# Reshaping an antibody against a MoaD/ThiS family protein

A phenylalanine sits on a loop of the target, a MoaD/ThiS family protein from Sphingomonas chungangi, offering an aromatic ring in a site rich in charged residues. The binder is an antibody Fv.

Target: MKSIPWNDMAVLLVEAPGGREIAAEGTLRQMVNRIAARPPSEWHRFAISLPDRRVAPFAYENDDVVVLVDAIRRGADQPR

Starting design: VH: EVQLVESGGGLVQPGKSLKLSCEASGFTFSSKDMHWVRQAPGRGLESVAYISNKSRSIKYADAVKGRFTVSRDNAKNLLFLQMNILKSEDTAMYYCARLSVTSGYWGQGTMVTVSS VL: DIQMTQSPSSLPASLGDRVTINCQASQDLLKFLNWYQQKPGKAPKLLIYYANHLEDGVPSRFSGSGSGRDSSFTISSLESEDIGSYYCQQTFNRLVTFGPGTKLEIK

Predicted structure:
Amino acid sequence: MKSIPWNDMAVLLVEAPGGREIAAEGTLRQMVNRIAARPPSEWHRFAISLPDRRVAPFAYENDDVVVLVDAIRRGADQPR
Amino acid sequence: EVQLVESGGGLVQPGKSLKLSCEASGFTFSSKDMHWVRQAPGRGLESVAYISNKSRSIKYADAVKGRFTVSRDNAKNLLFLQMNILKSEDTAMYYCARLSVTSGYWGQGTMVTVSS
Amino acid sequence: DIQMTQSPSSLPASLGDRVTINCQASQDLLKFLNWYQQKPGKAPKLLIYYANHLEDGVPSRFSGSGSGRDSSFTISSLESEDIGSYYCQQTFNRLVTFGPGTKLEIK
Repeated sequence: MKSIPWNDMAVLLVEAPGGREIAAEGTLRQMVNRIAARPPSEWHRFAISLPDRRVAPFAYENDDVVVLVDAIRRGADQPR
Repeated sequence: EVQLVESGGGLVQPGKSLKLSCEASGFTFSSKDMHWVRQAPGRGLESVAYISNKSRSIKYADAVKGRFTVSRDNAKNLLFLQMNILKSEDTAMYYCARLSVTSGYWGQGTMVTVSS
Repeated sequence: DIQMTQSPSSLPASLGDRVTINCQASQDLLKFLNWYQQKPGKAPKLLIYYANHLEDGVPSRFSGSGSGRDSSFTISSLESEDIGSYYCQQTFNRLVTFGPGTKLEIK
């Protein structure tokens, strides 16, 4: 995954019986931390929208979520 | 070049079964979510089924739930739609599609006609 | 389930006209909305994705706008090859849904 826009505005989506729902809003970092706090078996239920971006990425889905959680756990979201 | 080729359509009687196939090429099939979309003659587009890249998530339109089963074989780049208990209202062109937030690739369609 | 509506259902227009098609959803889609063109006997073709991004190879006279529940699609100057049906599509849910379509005709 290329440069990850950790400080961009993001919307967390979650699968529910009636379809997707908005679960939270904040920075991408904050949304990824919320997912990471859940058991890995639940991560497939989440997606992230980046509605203010003018260039890709516009959303993270499926296997993207695993990549983002791995990156944040390695400290890739922190300035050096 | 992304290519999707549907097959298995035809004329069937109500209550019978039919299995559609879609052969994918030109992309990493196992990394992409896939869809079946149908269009009755002279009508609009109707989503039928969704299957995620690893088959962990599967969704059906209410009209086909319990009668149709979507599946995929990622080793062979194949998508399937098993259609059971067919009804006249299932008559449509059936498209294999790779749809996402940023993309939309469609096959040519395969025609299914359900008639007494 | 997300219900989609489109207006108008049929749109006769003259060459060179500015054409606008509207799409409404039963819930907030954010920017998870695409626009398709379908010509008779052909599969649908993606024109606009993520509400307002032009697909590669699509002429610049096509555009999309809006977010949330209300979106629109515009052809700035209608050309004869633009005849066909136009569909909005929500991509908010895994199972996508389409608007009922707008049939664009040259008068």

All structures here are computed, and every verdict on binding is a prediction drawn from a modelled interface, not a measurement. Numbering runs sequentially along each chain. Binder residues are marked heavy or light; all others belong to the target. Each step is compared with the current lead, initially the starting design.

## Heavy D33Y and light R94G

What happens with tyrosine in CDR-H1 and glycine in CDR-L3?

Result: Predicted affinity decreases sharply. Heavy Asp33 originally hydrogen-bonds to Asn62. Light Arg94 forms a salt bridge with Glu15 and hydrogen bonds to Asn62 and the His44 backbone, none of which glycine can supply. The variant cannot be placed reliably, so its contacts are unknown.

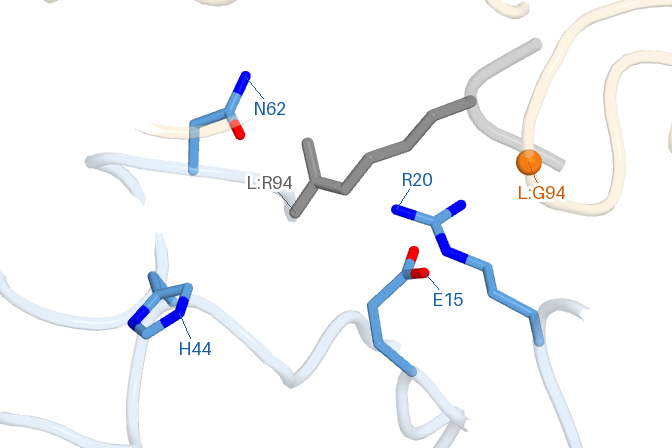
Light R94G overlaid on the earlier pose near Glu15, Arg20, His44 and Asn62, with the old side chain gray, the new orange and target residues blue. In every panel, a dashed line is a polar contact in that particular model; the description keeps to bonds found in a majority of the models.

## Light L30W, F92D and R94Q

How do tryptophan in CDR-L1 and two polar replacements in CDR-L3 fare?

Result: The design ranks far worse, with no dependable pose. In the current lead, light Leu30 rests against Val11 and Ile22, and light Phe92 against Leu13 and Arg20. Tryptophan may crowd this greasy patch, aspartate cannot cover it like a ring, and glutamine lacks the charge to pair with Glu15.

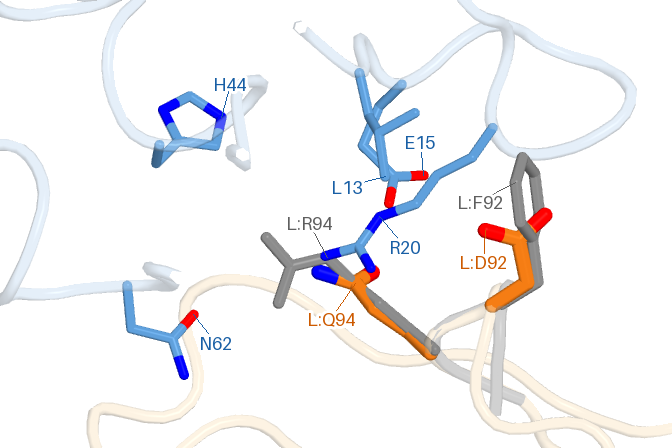
Light R94Q and F92D overlaid on the earlier pose near Leu13, Glu15 and Arg20.

## Heavy N53F and light L30R

What about phenylalanine in CDR-H2 with arginine in CDR-L1?

Result: The modelled interaction gets much weaker, and its geometry is uncertain. Phenylalanine cannot reproduce heavy Asn53's hydrogen bond to Asp63, while arginine brings a charge to the position facing nonpolar Val11 and Ile22. Either mismatch could be responsible.

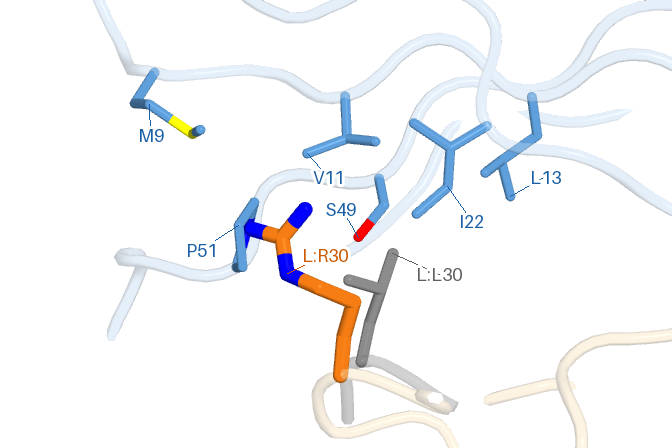
Light L30R overlaid on the earlier pose near Val11, Leu13 and Ile22.

## Light Y49R and N93W

What follows from a framework arginine and a CDR-L3 tryptophan?

Result: The variant is far inferior by the score and finds no convincing placement. Light Tyr49 only grazes Phe58 beforehand, whereas light Asn93 hydrogen-bonds to the Arg20 backbone. A bulky indole may be unable to keep that bond.

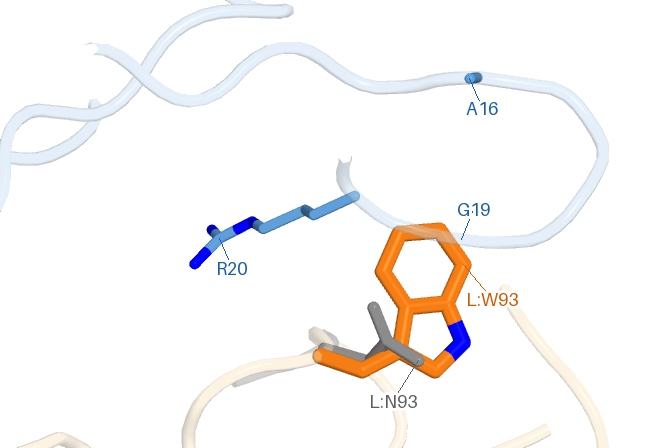
Light N93W near Ala16, Gly19 and Arg20.

## Light F32Y and R94L

How does adding a hydroxyl in CDR-L1 combine with leucine in CDR-L3?

Result: Predicted affinity decreases. Light Tyr32 keeps the phenylalanine's packing with Leu13 and Ser49 but loses Ala59. Light Leu94 merely brushes Glu15 and Arg20, giving up the arginine's salt bridge and hydrogen bonds, probably the larger cost.

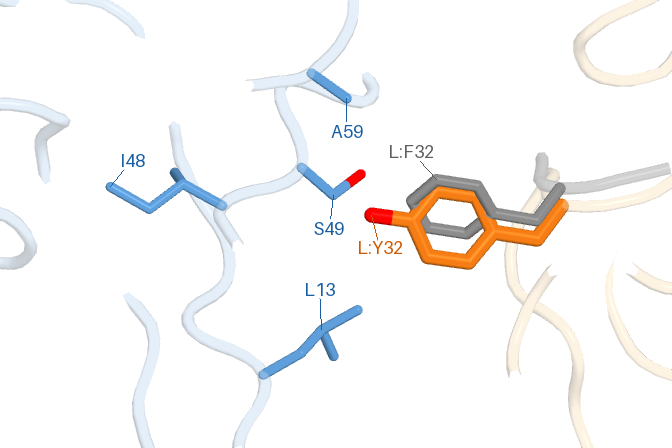
Light F32Y near Leu13, Ser49 and Ala59.

## Light F32L and N52E

What do leucine in CDR-L1 and glutamate in CDR-L2 do?

Result: The design ranks better and becomes the current lead. Light Leu32 trades the ring's packing for a faint touch on Ser49, and light position 52 has no consistent partner before or after. Light Asp1 gains a backbone hydrogen bond with Gly18, while light Tyr50 loses its bonds to Ser49 and the Phe58 backbone. These contacts do not readily explain the gain.

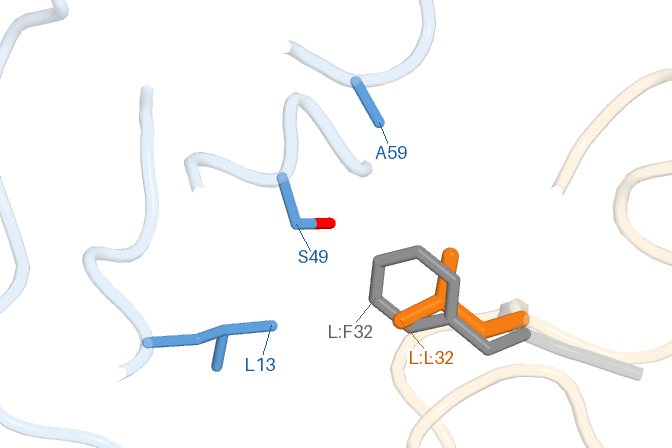
Light F32L near Leu13, Ser49 and Ala59.

## Light Y50D and H53I

What if CDR-L2 exchanges two rings for aspartate and isoleucine?

Result: The modelled interaction gets far weaker, leaving no trustworthy pose. In the current lead, both rings lie against Phe58; light Tyr50 also bonds to the Leu50 backbone, and light His53 meets Arg54. Flat side chains probably suit this surface better than short or branched ones.

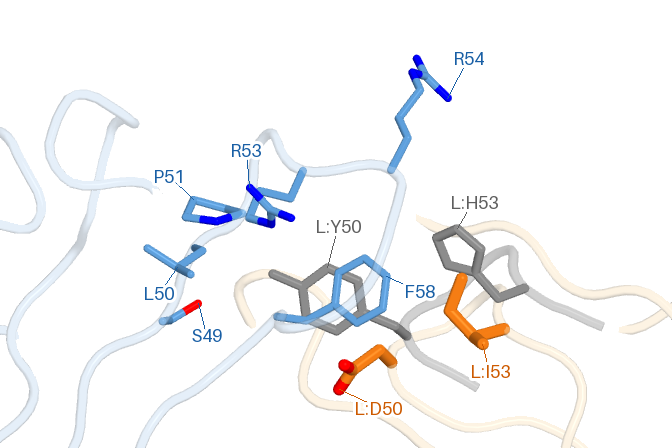
Light Y50D and H53I near Leu50, Arg54 and Phe58.

## Heavy D33N and V101T

How do lookalike swaps in CDR-H1 and CDR-H3 compare?

Result: The pair is inferior by the score. Heavy Asn33 keeps the bond to Asn62. Heavy Thr101 still skims Ala59 and Glu61 but drops the valine's slight contact with Phe58. Heavy Asn53 loses its bond to Asp63, which may contribute.

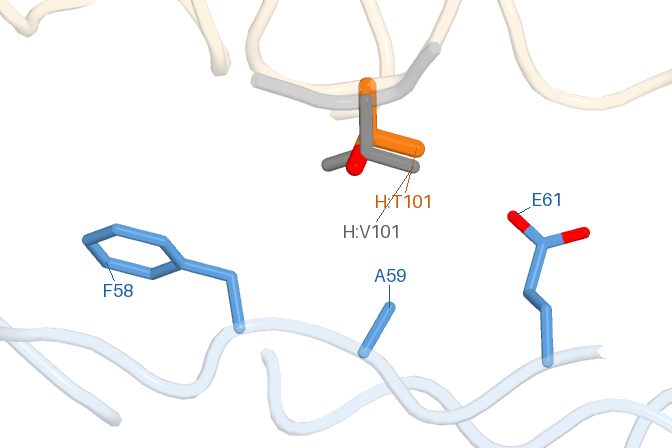
Heavy V101T near Phe58, Ala59 and Glu61.

## Light L30I and H53F

What comes of isoleucine in CDR-L1 and phenylalanine in CDR-L2?

Result: Predicted affinity increases, and both swaps carry forward. The partners stay the same: Val11 for light Ile30, and Arg54 and Phe58 for light Phe53. Light Tyr50 regains its Ser49 bond and packs against Leu50, though light Lys31 nears the similarly charged Arg54. A more hydrophobic ring and a better-seated tyrosine may account for the gain.

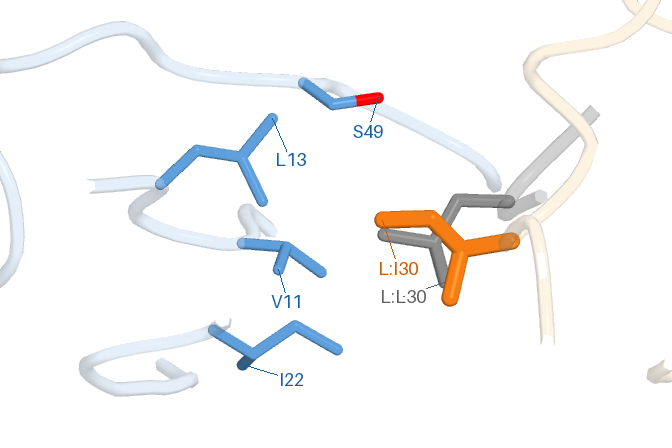
Light L30I near Val11, Leu13 and Ile22.

## Light L32G and T91S

What is the effect of trimming side chains in CDR-L1 and CDR-L3?

Result: The ranking is essentially unchanged, and the current lead stays. Light Gly32 gives up leucine's contact with Ser49, and light Ser91 loses threonine's marginal touch on Arg20. Light Ile30 picks up Ile22 and Pro51, perhaps compensating.

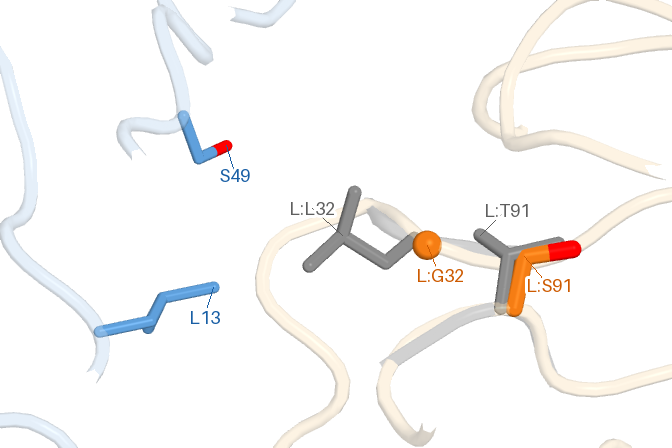
Light L32G and T91S near Leu13 and Ser49.

## Light Y49R and T91A

How does the framework arginine fare alongside alanine in CDR-L3?

Result: It ranks much worse. Light Tyr49 now packs against Phe58, which arginine hardly reaches; light position 91 grazes Arg20 either way. Light Lys31 loses its bond to the Pro51 backbone, and light Tyr50 its packing with Leu50. The framework ring may help seat this whole region.

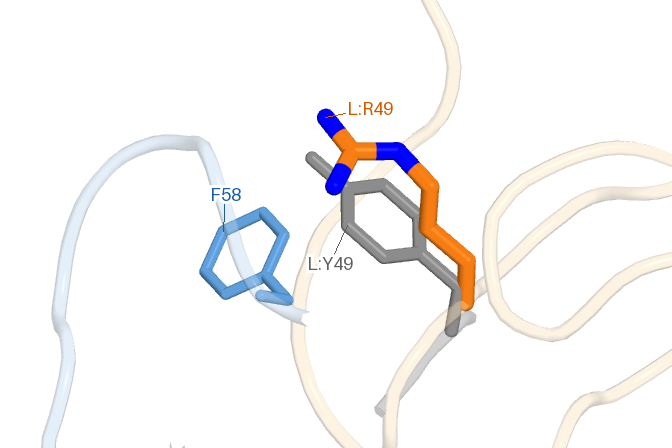
Light Y49R near Phe58.

## Heavy N53V and light I30V

What does valine do in both CDR-H2 and CDR-L1?

Result: Predicted affinity decreases steeply. Heavy Val53 loses the Asp63 bond and most of the contact with Asn62, and light Arg94 stops packing against Glu15. Light Val30 adds Ile22 and Pro51 to Val11, so the lost polar side chain is the likelier cause.

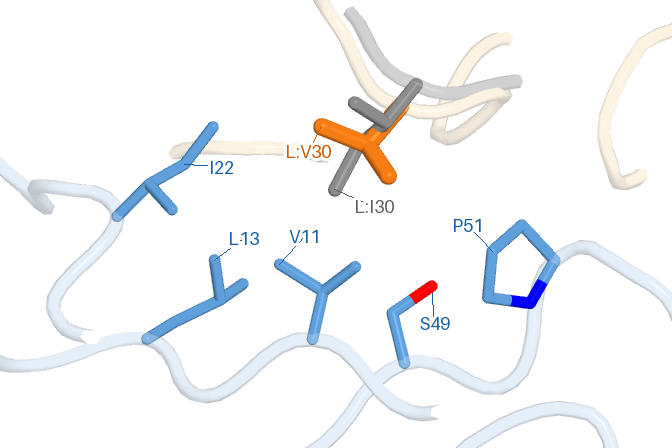
Light I30V near Val11, Ile22 and Pro51.

## Heavy N53D and V101G, light T91G

What about aspartate in CDR-H2 with a glycine in each CDR3?

Result: The modelled interaction gets stronger, making this the current lead. Heavy Asp53 stays against Asn62 but trades a hydrogen bond for an unfavorable charge beside Asp63. Heavy Gly101 loses Ala59, heavy Thr102 leaves Phe58, and light Gly91 still grazes Arg20. Meanwhile, heavy Ser31 bonds through its backbone to Asn62, and light Phe92 reaches Glu21. The glycines may let the loops settle differently, but no single swap can be credited.

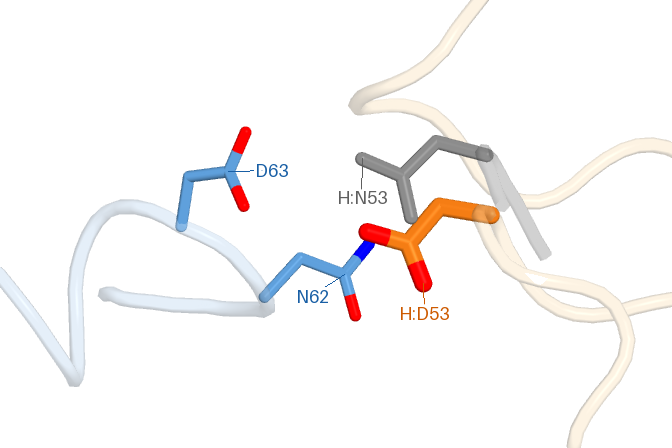
Heavy N53D near Asn62 and Asp63.

## Heavy K32R, light Y50G and N93S

How does arginine in CDR-H1 combine with glycine in CDR-L2 and serine in CDR-L3?

Result: The design ranks worse. Heavy position 32 remains peripheral, brushing Glu61 as well as Asn62. Light Gly50 forfeits tyrosine's hydrogen bonds and its packing with Leu50, Pro51 and Phe58. Light Ser93 drops the Arg20 backbone bond, and light Lys31 lets go of Pro51. These losses plausibly outweigh any relief from light Lys31 leaving Arg54.

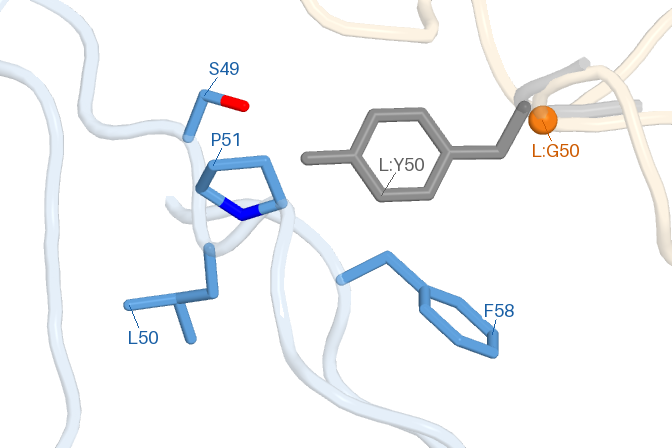
Light Y50G near Ser49, Leu50, Pro51 and Phe58.

## Heavy K32S and light N93W

What if serine in CDR-H1 accompanies the CDR-L3 tryptophan?

Result: The variant is markedly inferior by the score. Heavy Ser32 loses only a faint contact with Asn62. Light Trp93 packs against Leu13, Arg20 and Ala47 but lacks the Arg20 backbone bond, suggesting that bulk cannot substitute for it.

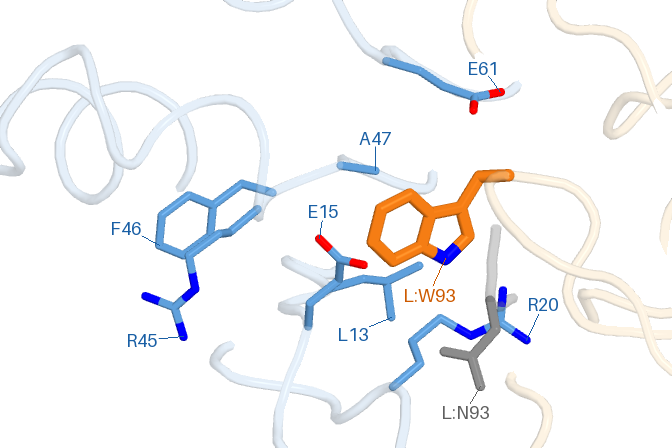
Light N93W near Leu13, Arg20 and Ala47, with the old binder overlaid on the new pose.

## What the predictions favor

The best design carries heavy N53D and V101G with light L30I, F32L, N52E, H53F and T91G. It ranks far better than the start, and its modelled interface is confident.

Final design: VH: EVQLVESGGGLVQPGKSLKLSCEASGFTFSSKDMHWVRQAPGRGLESVAYISDKSRSIKYADAVKGRFTVSRDNAKNLLFLQMNILKSEDTAMYYCARLSGTSGYWGQGTMVTVSS VL: DIQMTQSPSSLPASLGDRVTINCQASQDLIKLLNWYQQKPGKAPKLLIYYAEFLEDGVPSRFSGSGSGRDSSFTISSLESEDIGSYYCQQGFNRLVTFGPGTKLEIK

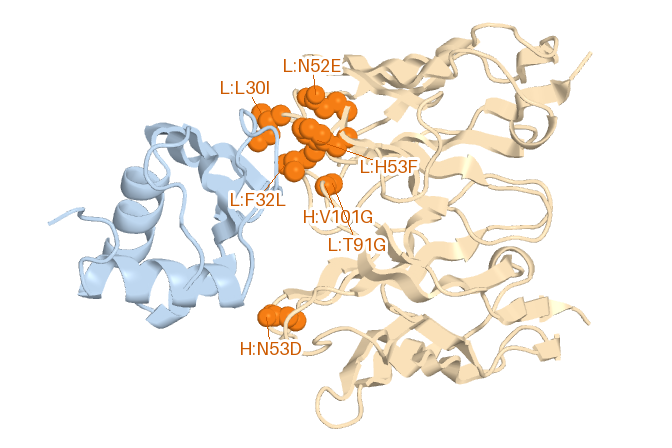
The final complex, with the target pale blue, the binder pale orange and changed side chains as orange spheres.

Because swaps always come in groups, each preference is an inference. Around Phe58, the predictions favor aromatic rings at light 49, 50 and 53, with light Tyr50 also bonding to Ser49 and the Leu50 backbone. The Val11, Leu13 and Ile22 patch suits hydrophobic light Ile30 and Phe92, while light Asn93 holds the Arg20 backbone.

Opposite charges complete the modelled interface: light Arg94 and heavy Lys59 pair with Glu15, heavy Lys54 with Asp63, and light Glu52 with Arg54. Near Asn62, small polar residues at heavy 33 and 53 fare best. Light 32, light 91 and heavy 101 tolerate smaller side chains.

The predictions discourage replacing light Arg94, removing the rings around Phe58, putting tryptophan or arginine at light 30 or tryptophan at light 93, and making heavy 53 hydrophobic.